The target is a DUF600 family protein from Moraxella.

Target sequence: MKDNLVHTYQNLADSLLSNIGSANWDKVILTADILIDNASSISFIIHDKGNKVNQELSFKTVFIINDLLIELRNIILHSTGNRIWSIIFSLFSDGKFEIEYDYNKPDDYEESDEIISGDEINQSLNKLGIK

Starting binder sequence: MSDDEWFLPLVDPKGRRLVLNAAKKALERVEESEKVSEEEKERIRKRFERIESYIKFIDENPPEDDEEMLEEVKKLAKELLEFEEDVKEILSSQ

The predicted pose of the binder on its target:
Amino acid sequence: MKDNLVHTYQNLADSLLSNIGSANWDKVILTADILIDNASSISFIIHDKGNKVNQELSFKTVFIINDLLIELRNIILHSTGNRIWSIIFSLFSDGKFEIEYDYNKPDDYEESDEIISGDEINQSLNKLGIK
Amino acid sequence: MSDDEWFLPLVDPKGRRLVLNAAKKALERVEESEKVSEEEKERIRKRFERIESYIKFIDENPPEDDEEMLEEVKKLAKELLEFEEDVKEILSSQ
């Protein structure tokens, strides 16, 4: 369990580093919301000596980060019983990192951000006997 | 150019939504830049609109055949890479 979590953090760091290029930096920050089947609102900021720059992530890296964040949520859910809804992942140039989780469902969470068919919902309700 | 597997998540509507949101953020960054010309902003805006329209077309008219879906996704991936490269070039010119 801990080994999988550490590897997930390492893979997140590697993905971010691959998108920095030759920029000077002392800290980089990834933020994202983690929904049922996908990450959303992914933001990557490079800090250097008090200057902040939003940095684009390649579409390939966005897919990699999405998979890693879903994996991270599942690891934490299975090990602690707690669902994370967002993350702030900070990576420092000395190799240290800090992680903040939010366990509170966002006030603006909407079902329309998830792809759910009416048939799937009705089938699930019928199986559970919920009307 | 990466050619084999990075784009496979585009066969899923969730993957298409993910890149659309990322592309929209890139467009906003270009639009907010004071160093990017209006001509360059218009070019990126039109590239984004093509991507948005193509994703909507796939969402509303998904091919039933897996090979046909893969062909559509490859075309979308090509548009995405061209958009990404154009944005990178424009923003790095400042």

All structures and effects of mutations described here were inferred from computational predictions, not measured.

## Round 1: P9F

Pro9, in the binder's first helix, rested against the target's Phe63. The predicted consequence of P9F was a large loss in binding. The variant could not be placed reliably on the target, so contacts offered no explanation. The ring may have been too bulky, or proline's rigidity may have mattered.

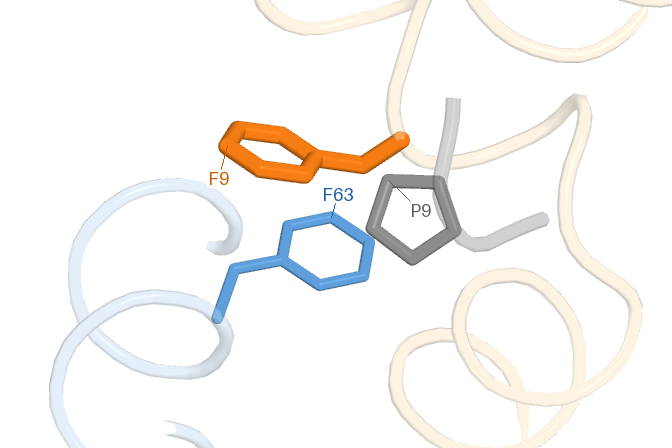
P9F near the target's Phe63, with the old side chain gray, the new one orange and target residues blue. Dashes in these pictures mark polar contacts in a single prediction; the discussion ignores those that don't recur across predictions.

## Round 2: L80F

Leu80, in the binder's fourth helix, packed against the target's Phe59. In simulations, the L80F variant was predicted to bind far less favorably than the running best, still the starting design. No dependable binding arrangement emerged. Several binder residues surrounded Phe59, perhaps leaving little room for another ring.

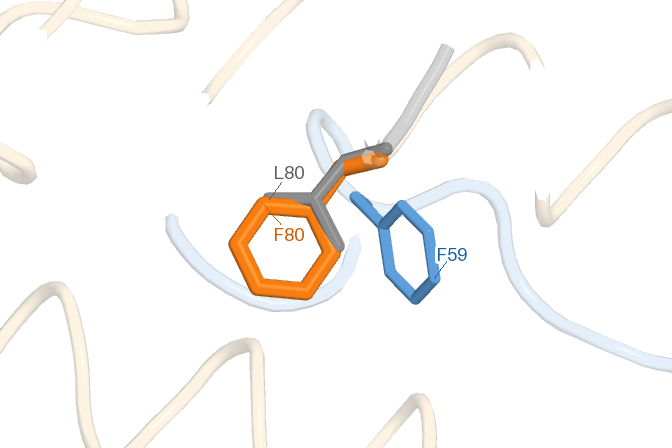
L80F beside the target's Phe59.

## Round 3: L18W

Leu18, in the binder's second helix, lay against the target's Val62, Phe63 and Asn66. With L18W in place, the target was predicted to be engaged much worse. The variant's placement was uncertain, though tryptophan plausibly overfilled a space that suited leucine.

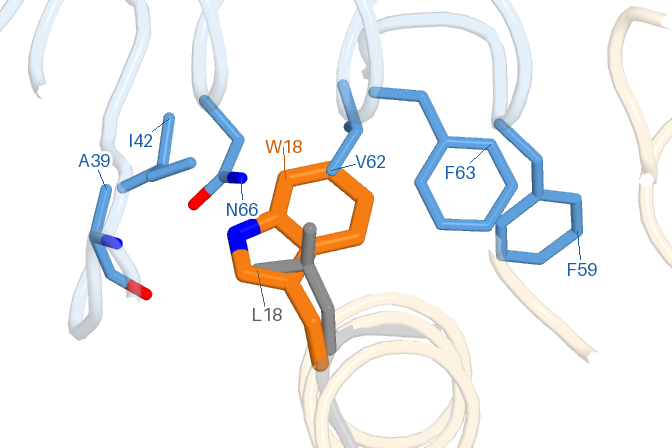
L18W laid onto the earlier design's pose, with the target's Val62, Phe63, Asn66 and neighbors.

## Round 4: A23V

Ala23, in the second helix, touched the target's Phe59. A23V was expected to leave affinity about intact. Valine kept that contact, while the binder's Phe83 lost its packing on Phe59 and its Lys14 gained a backbone hydrogen bond to the target's Asn38. These changes may have balanced out, and Ala23 stayed.

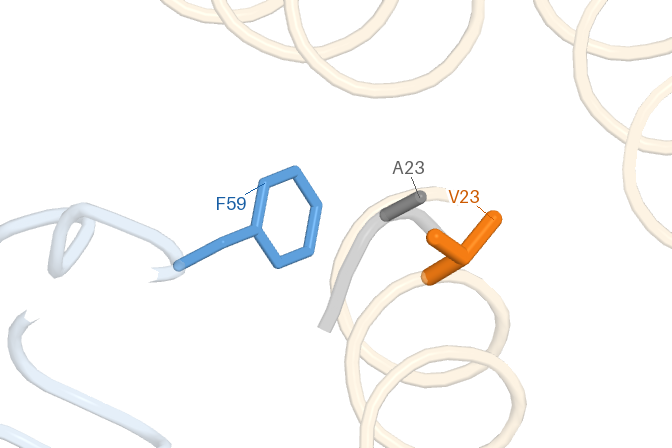
A23V beside the target's Phe59.

## Round 5: F83L

Phe83, in the fourth helix, also leaned on the target's Phe59. Set against the running best, the F83L variant was predicted to bind about the same. Leucine only grazed Phe59, suggesting that this particular contact contributed little. The mutation was not kept.

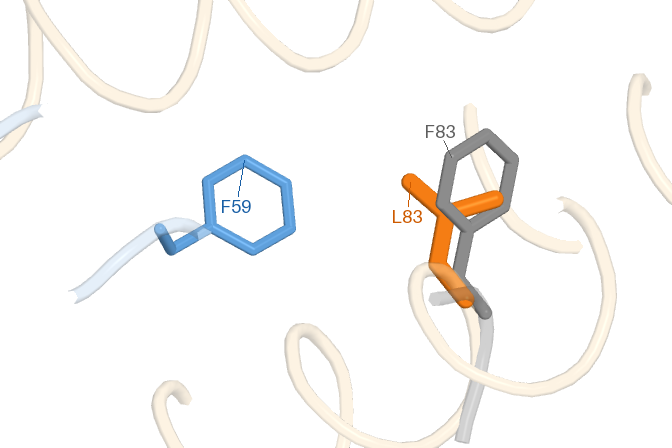
F83L near the target's Phe59.

## Round 6: L80I

L80I replaced the leucine touching the target's Phe59 with its isomer. Under this mutation, the modelled interface became much weaker, and the binder had no well-defined placement. Isoleucine branches nearer the backbone and favors helices less. Together with L80F, this suggested that the position depended on leucine's shape as well as its hydrophobicity.

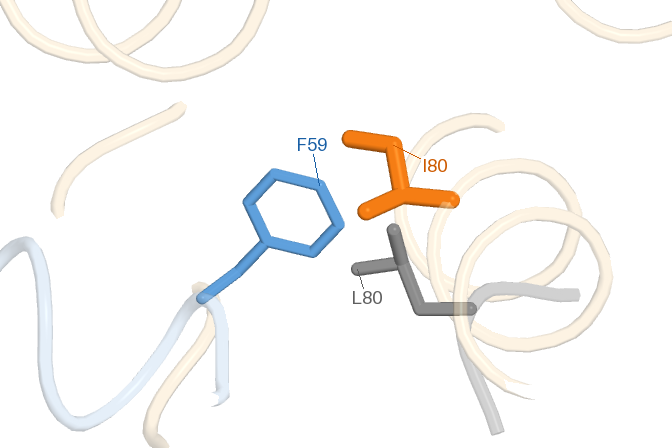
L80I beside the target's Phe59.

## Round 7: R29N

Arg29, in the second helix, touched the target's Asn54 and Glu56 and formed a salt bridge with the latter. R29N brought a predicted gain in binding and became the running best.

Asparagine hydrogen-bonded to Glu56. The binder's Ala26 now also touched Glu56, and its Lys14 made a backbone hydrogen bond to the target's Asn38. The shorter side chain may have let the helix sit closer, outweighing the lost salt bridge.

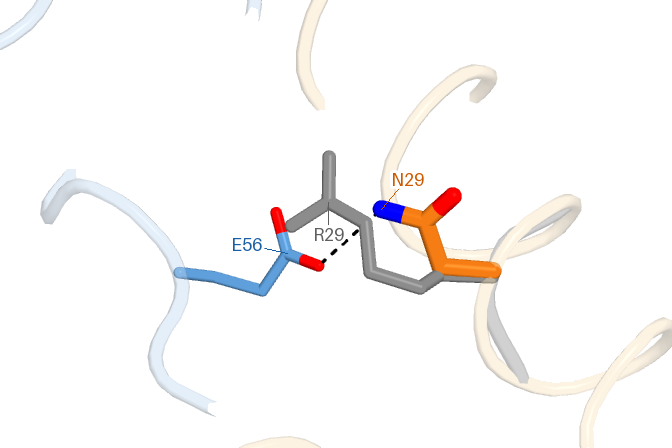
R29N beside the target's Glu56, with the old binder laid onto the new pose.

## Round 8: K14Y

Lys14, in the second helix, lay against the target's Asp37 and made the backbone hydrogen bond to Asn38. In simulations, the K14Y variant was predicted to bind less favorably than the running best. Tyrosine packed on Asp37 and hydrogen-bonded to it, but the Asn38 bond and the binder's Ala26 contact disappeared. A flexible, positive side chain probably suited this acidic spot better.

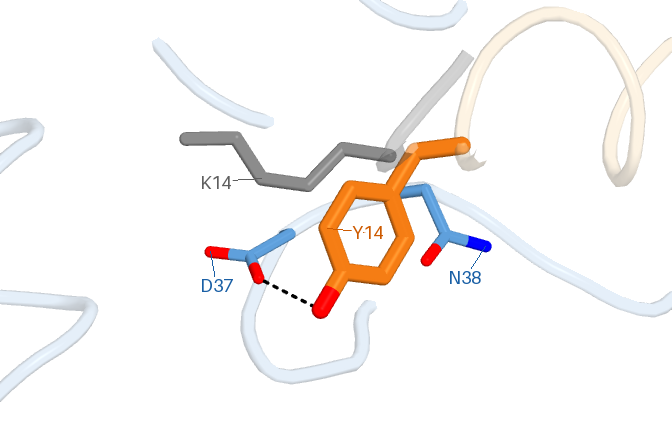
K14Y with the target's Asp37 and Asn38.

## Round 9: V19A

Val19, in the second helix, touched the target's Phe59 and Phe63. With V19A in place, predicted engagement of the target was about as good as before. Alanine reached only Phe59, and the binder's Val87 replaced its Ala26 against the target's Glu56. Valine's contact with Phe63 seemed dispensable, but with no gain, Val19 stayed.

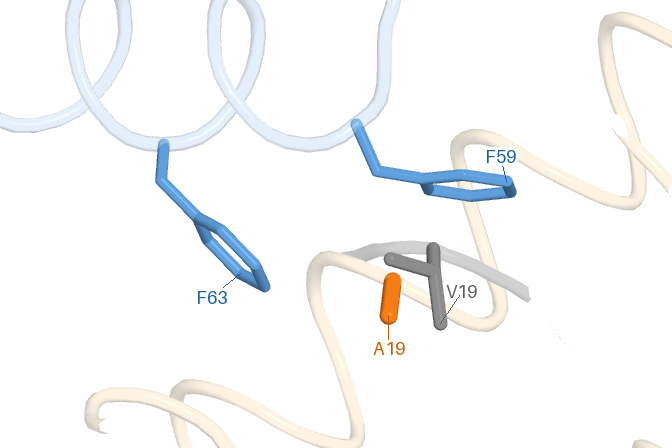
V19A with the target's Phe59 and Phe63.

## Round 10: E60A

The binder's Glu60, in its third helix, had no consistent contact with the target. E60A was expected to leave affinity essentially unchanged and was not kept. Alanine made no lasting contact either, as fitted a position outside the interface. The binder's Val87 again replaced Ala26 against the target's Glu56, suggesting that these contacts shifted easily.

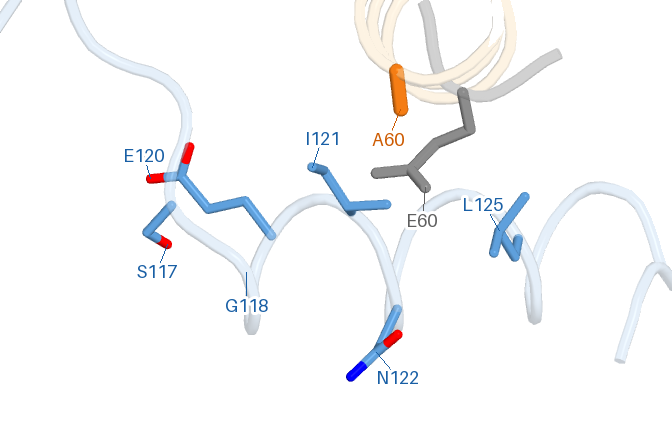
E60A with the target's Ser117, Gly118, Glu120, Ile121, Asn122 and Leu125.

## Round 11: E84K

Glu84, in the fourth helix, packed on the target's Ser58 and Phe59 and hydrogen-bonded to the Phe59 backbone. Compared with the running best, the E84K variant was predicted to bind more weakly.

Lysine still touched Phe59, formed a salt bridge with the target's Glu56 and hydrogen-bonded to the Leu57 backbone. However, the binder shifted, and its Ala23 and Phe83 came away from Phe59. Glutamate can accept a hydrogen bond from a backbone NH, whereas lysine cannot, so the mutation may have removed an anchor.

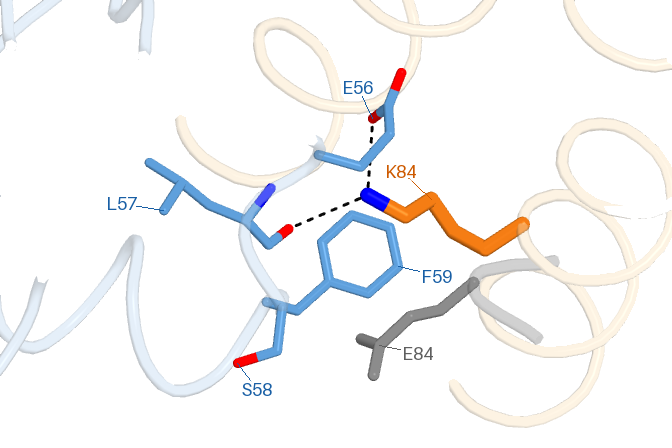
E84K with the target's Glu56, Leu57, Ser58 and Phe59.

## Round 12: E84R

E84R put arginine in place of the same glutamate, with its contacts to the target's Ser58 and Phe59. Under this mutation, the computed interface became far weaker. Arginine made the same Glu56 salt bridge and Leu57 backbone bond as lysine, and the binder's Ala23 and Phe83 again left Phe59. In both variants, the new charge pair apparently failed to repay the disruption around Phe59.

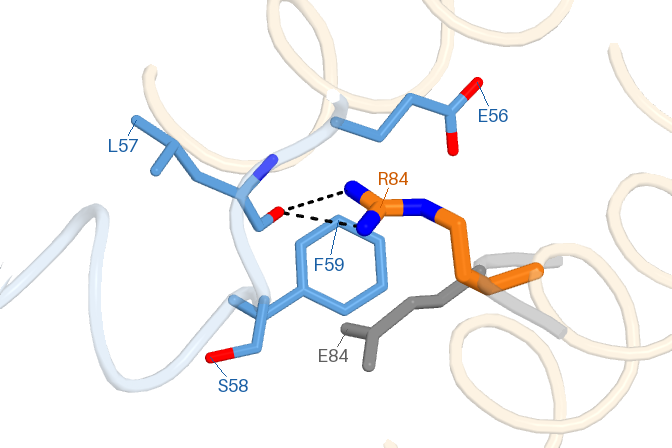
E84R with the target's Glu56, Leu57, Ser58 and Phe59.

## Round 13: A22Y

Ala22, in the second helix, touched the target's Phe59 and Val62. The predicted effect of A22Y was a gain in binding, and it joined R29N in the running best.

Tyrosine kept both contacts and extended to the target's Ile42, Glu56 and Leu57, hydrogen-bonding to Glu56 and the Leu57 backbone. The binder shifted, with its Asn21 bonding to the target's Ser41 backbone and its Val87 touching Glu56. Alanine had probably left a hollow unfilled, whose hydrophobic walls and polar edge suited a ring tipped with a hydroxyl.

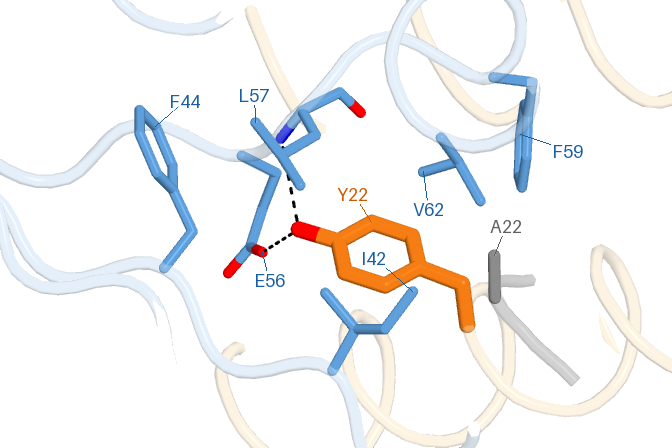
A22Y among the target's Ile42, Phe44, Glu56, Leu57, Phe59 and Val62.

## Round 14: Y22L

Y22L replaced the new tyrosine, with its five target neighbors and two hydrogen bonds. In simulations, this variant was predicted to bind far less favorably than the running best. Leucine touched only the target's Leu57, Phe59 and Val62 and had no side-chain group for hydrogen bonding. The binder's Lys14 and Asn21 lost their hydrogen bonds too, and Ala26 left the target's Glu56. Tyrosine's reach and hydroxyl likely both mattered, though this mutation could not separate them.

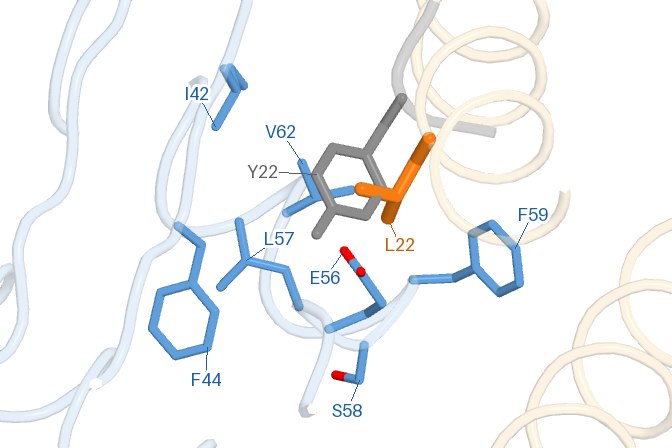
Y22L with the target's Ile42, Glu56, Leu57, Phe59, Val62 and neighbors.

## Round 15: V19A

V19A was now tried alongside Tyr22, with Val19 still touching the target's Phe59 and Phe63. With alanine in place, the target was predicted to be engaged about equally well. Only the Phe59 contact remained at this position. The binder's Lys25 gained contacts with the target's Ser41 and Ile42, while Asn21 lost its hydrogen bond and Ala26 and Val87 left the target's Glu56. The exchange appeared even, and Val19 stayed.

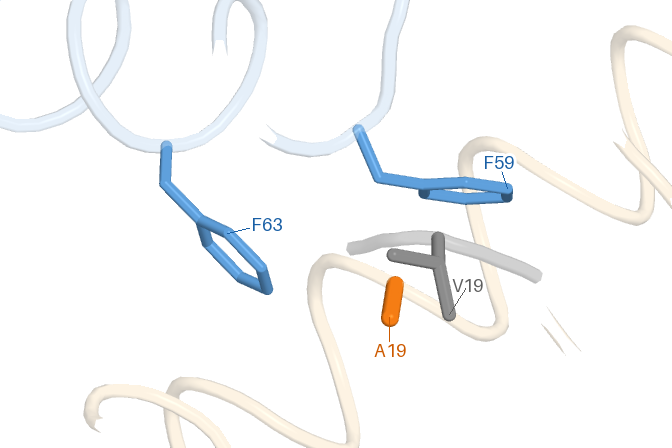
V19A in the Tyr22 design, with the target's Phe59 and Phe63.

## Round 16: R17M

Arg17, in the second helix, only brushed the target's Asn38, Ser112, Asp113 and Ile115. R17M was expected to leave affinity about where it was and was not kept. Methionine just skimmed Asn38, while the binder's Met1 met the target's Phe63 and its Asn21 lost the bond to Ser41. Arginine's charge seemed to add little at this edge.

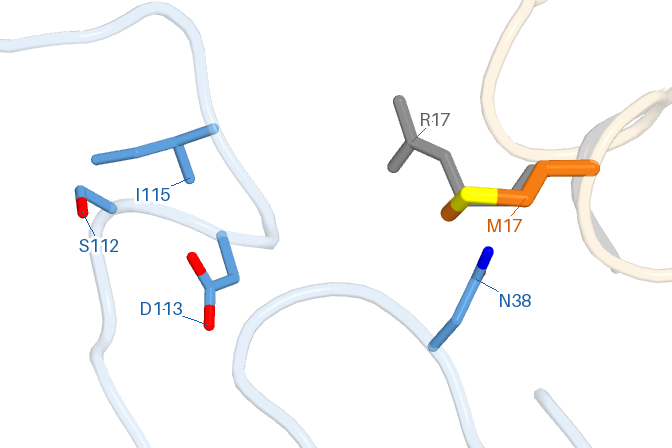
R17M near the target's Asn38, Ser112, Asp113 and Ile115.

## Round 17: N21F

Asn21, in the second helix, packed on the target's Ser40 and hydrogen-bonded to the Ser41 backbone. Against the running best, the N21F variant was predicted to bind much more weakly.

Phenylalanine touched the target's Ser40, Asp113 and Ile115, and the binder shifted. Its Lys14 and Arg17 gained salt bridges to the target's Asp37 and Glu120, respectively. However, Tyr22 lost its bond to the target's Glu56, Leu18 left Val62, and Lys14 lost its bond to Asn38. Since Asn21's own bond had vanished without penalty in other variants, displacement by the bulky ring was the likelier cause.

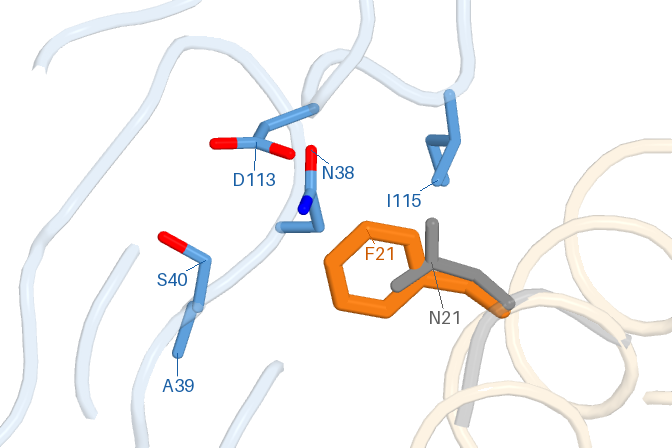
N21F with the target's Ser40, Asp113, Ile115 and neighbors, the old binder laid onto the new pose.

## Round 18: L10V

Leu10, in the first helix, rested on the target's Phe63. Under L10V, the modelled interface became neither noticeably stronger nor weaker. Valine kept the contact, so a smaller hydrophobic side chain apparently sufficed. The mutation was not carried forward.

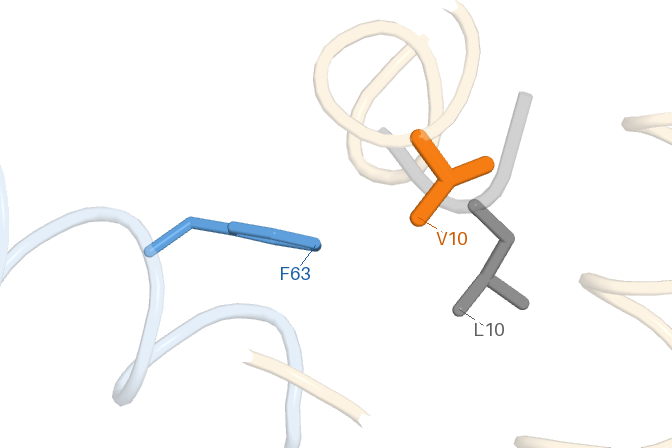
L10V beside the target's Phe63.

## What the predictions favor

The best design carried R29N and A22Y. It had a confidently modelled interface and was predicted to bind far better than the starting design.

Final binder sequence: MSDDEWFLPLVDPKGRRLVLNYAKKALENVEESEKVSEEEKERIRKRFERIESYIKFIDENPPEDDEEMLEEVKKLAKELLEFEEDVKEILSSQ

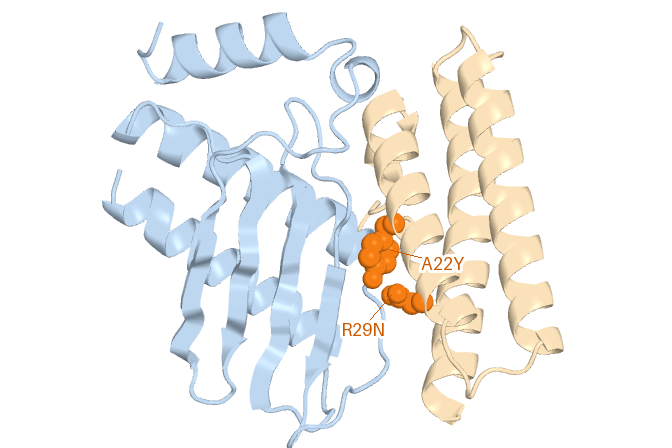
The final complex, with the target pale blue, the binder pale orange and the mutated side chains as orange spheres.

The predictions favored a closely fitted hydrophobic surface around the target's Phe59, Val62 and Phe63. On the binder, this meant keeping Pro9, Leu18 and Leu80, along with the untested Trp6, which touched both phenylalanines. Positions 10, 19, 23 and 83 tolerated modest hydrophobic substitutions without benefit, and positions 17 and 60 seemed to matter little.

Around that core, they favored tyrosine at binder position 22, combining packing with hydrogen bonds to the target's Glu56 and Leu57, and the short, polar asparagine at 29, also bonding to Glu56. Glutamate was preferred at 84, against the target's Phe59 backbone, and lysine at 14, beside its Asp37.

They disfavored large rings at binder positions 9, 14, 18, 21 and 80, isoleucine at 80, leucine at 22 and positive charge at 84. New salt bridges did not compensate when the packing around the target's Phe59 or Val62 was disturbed.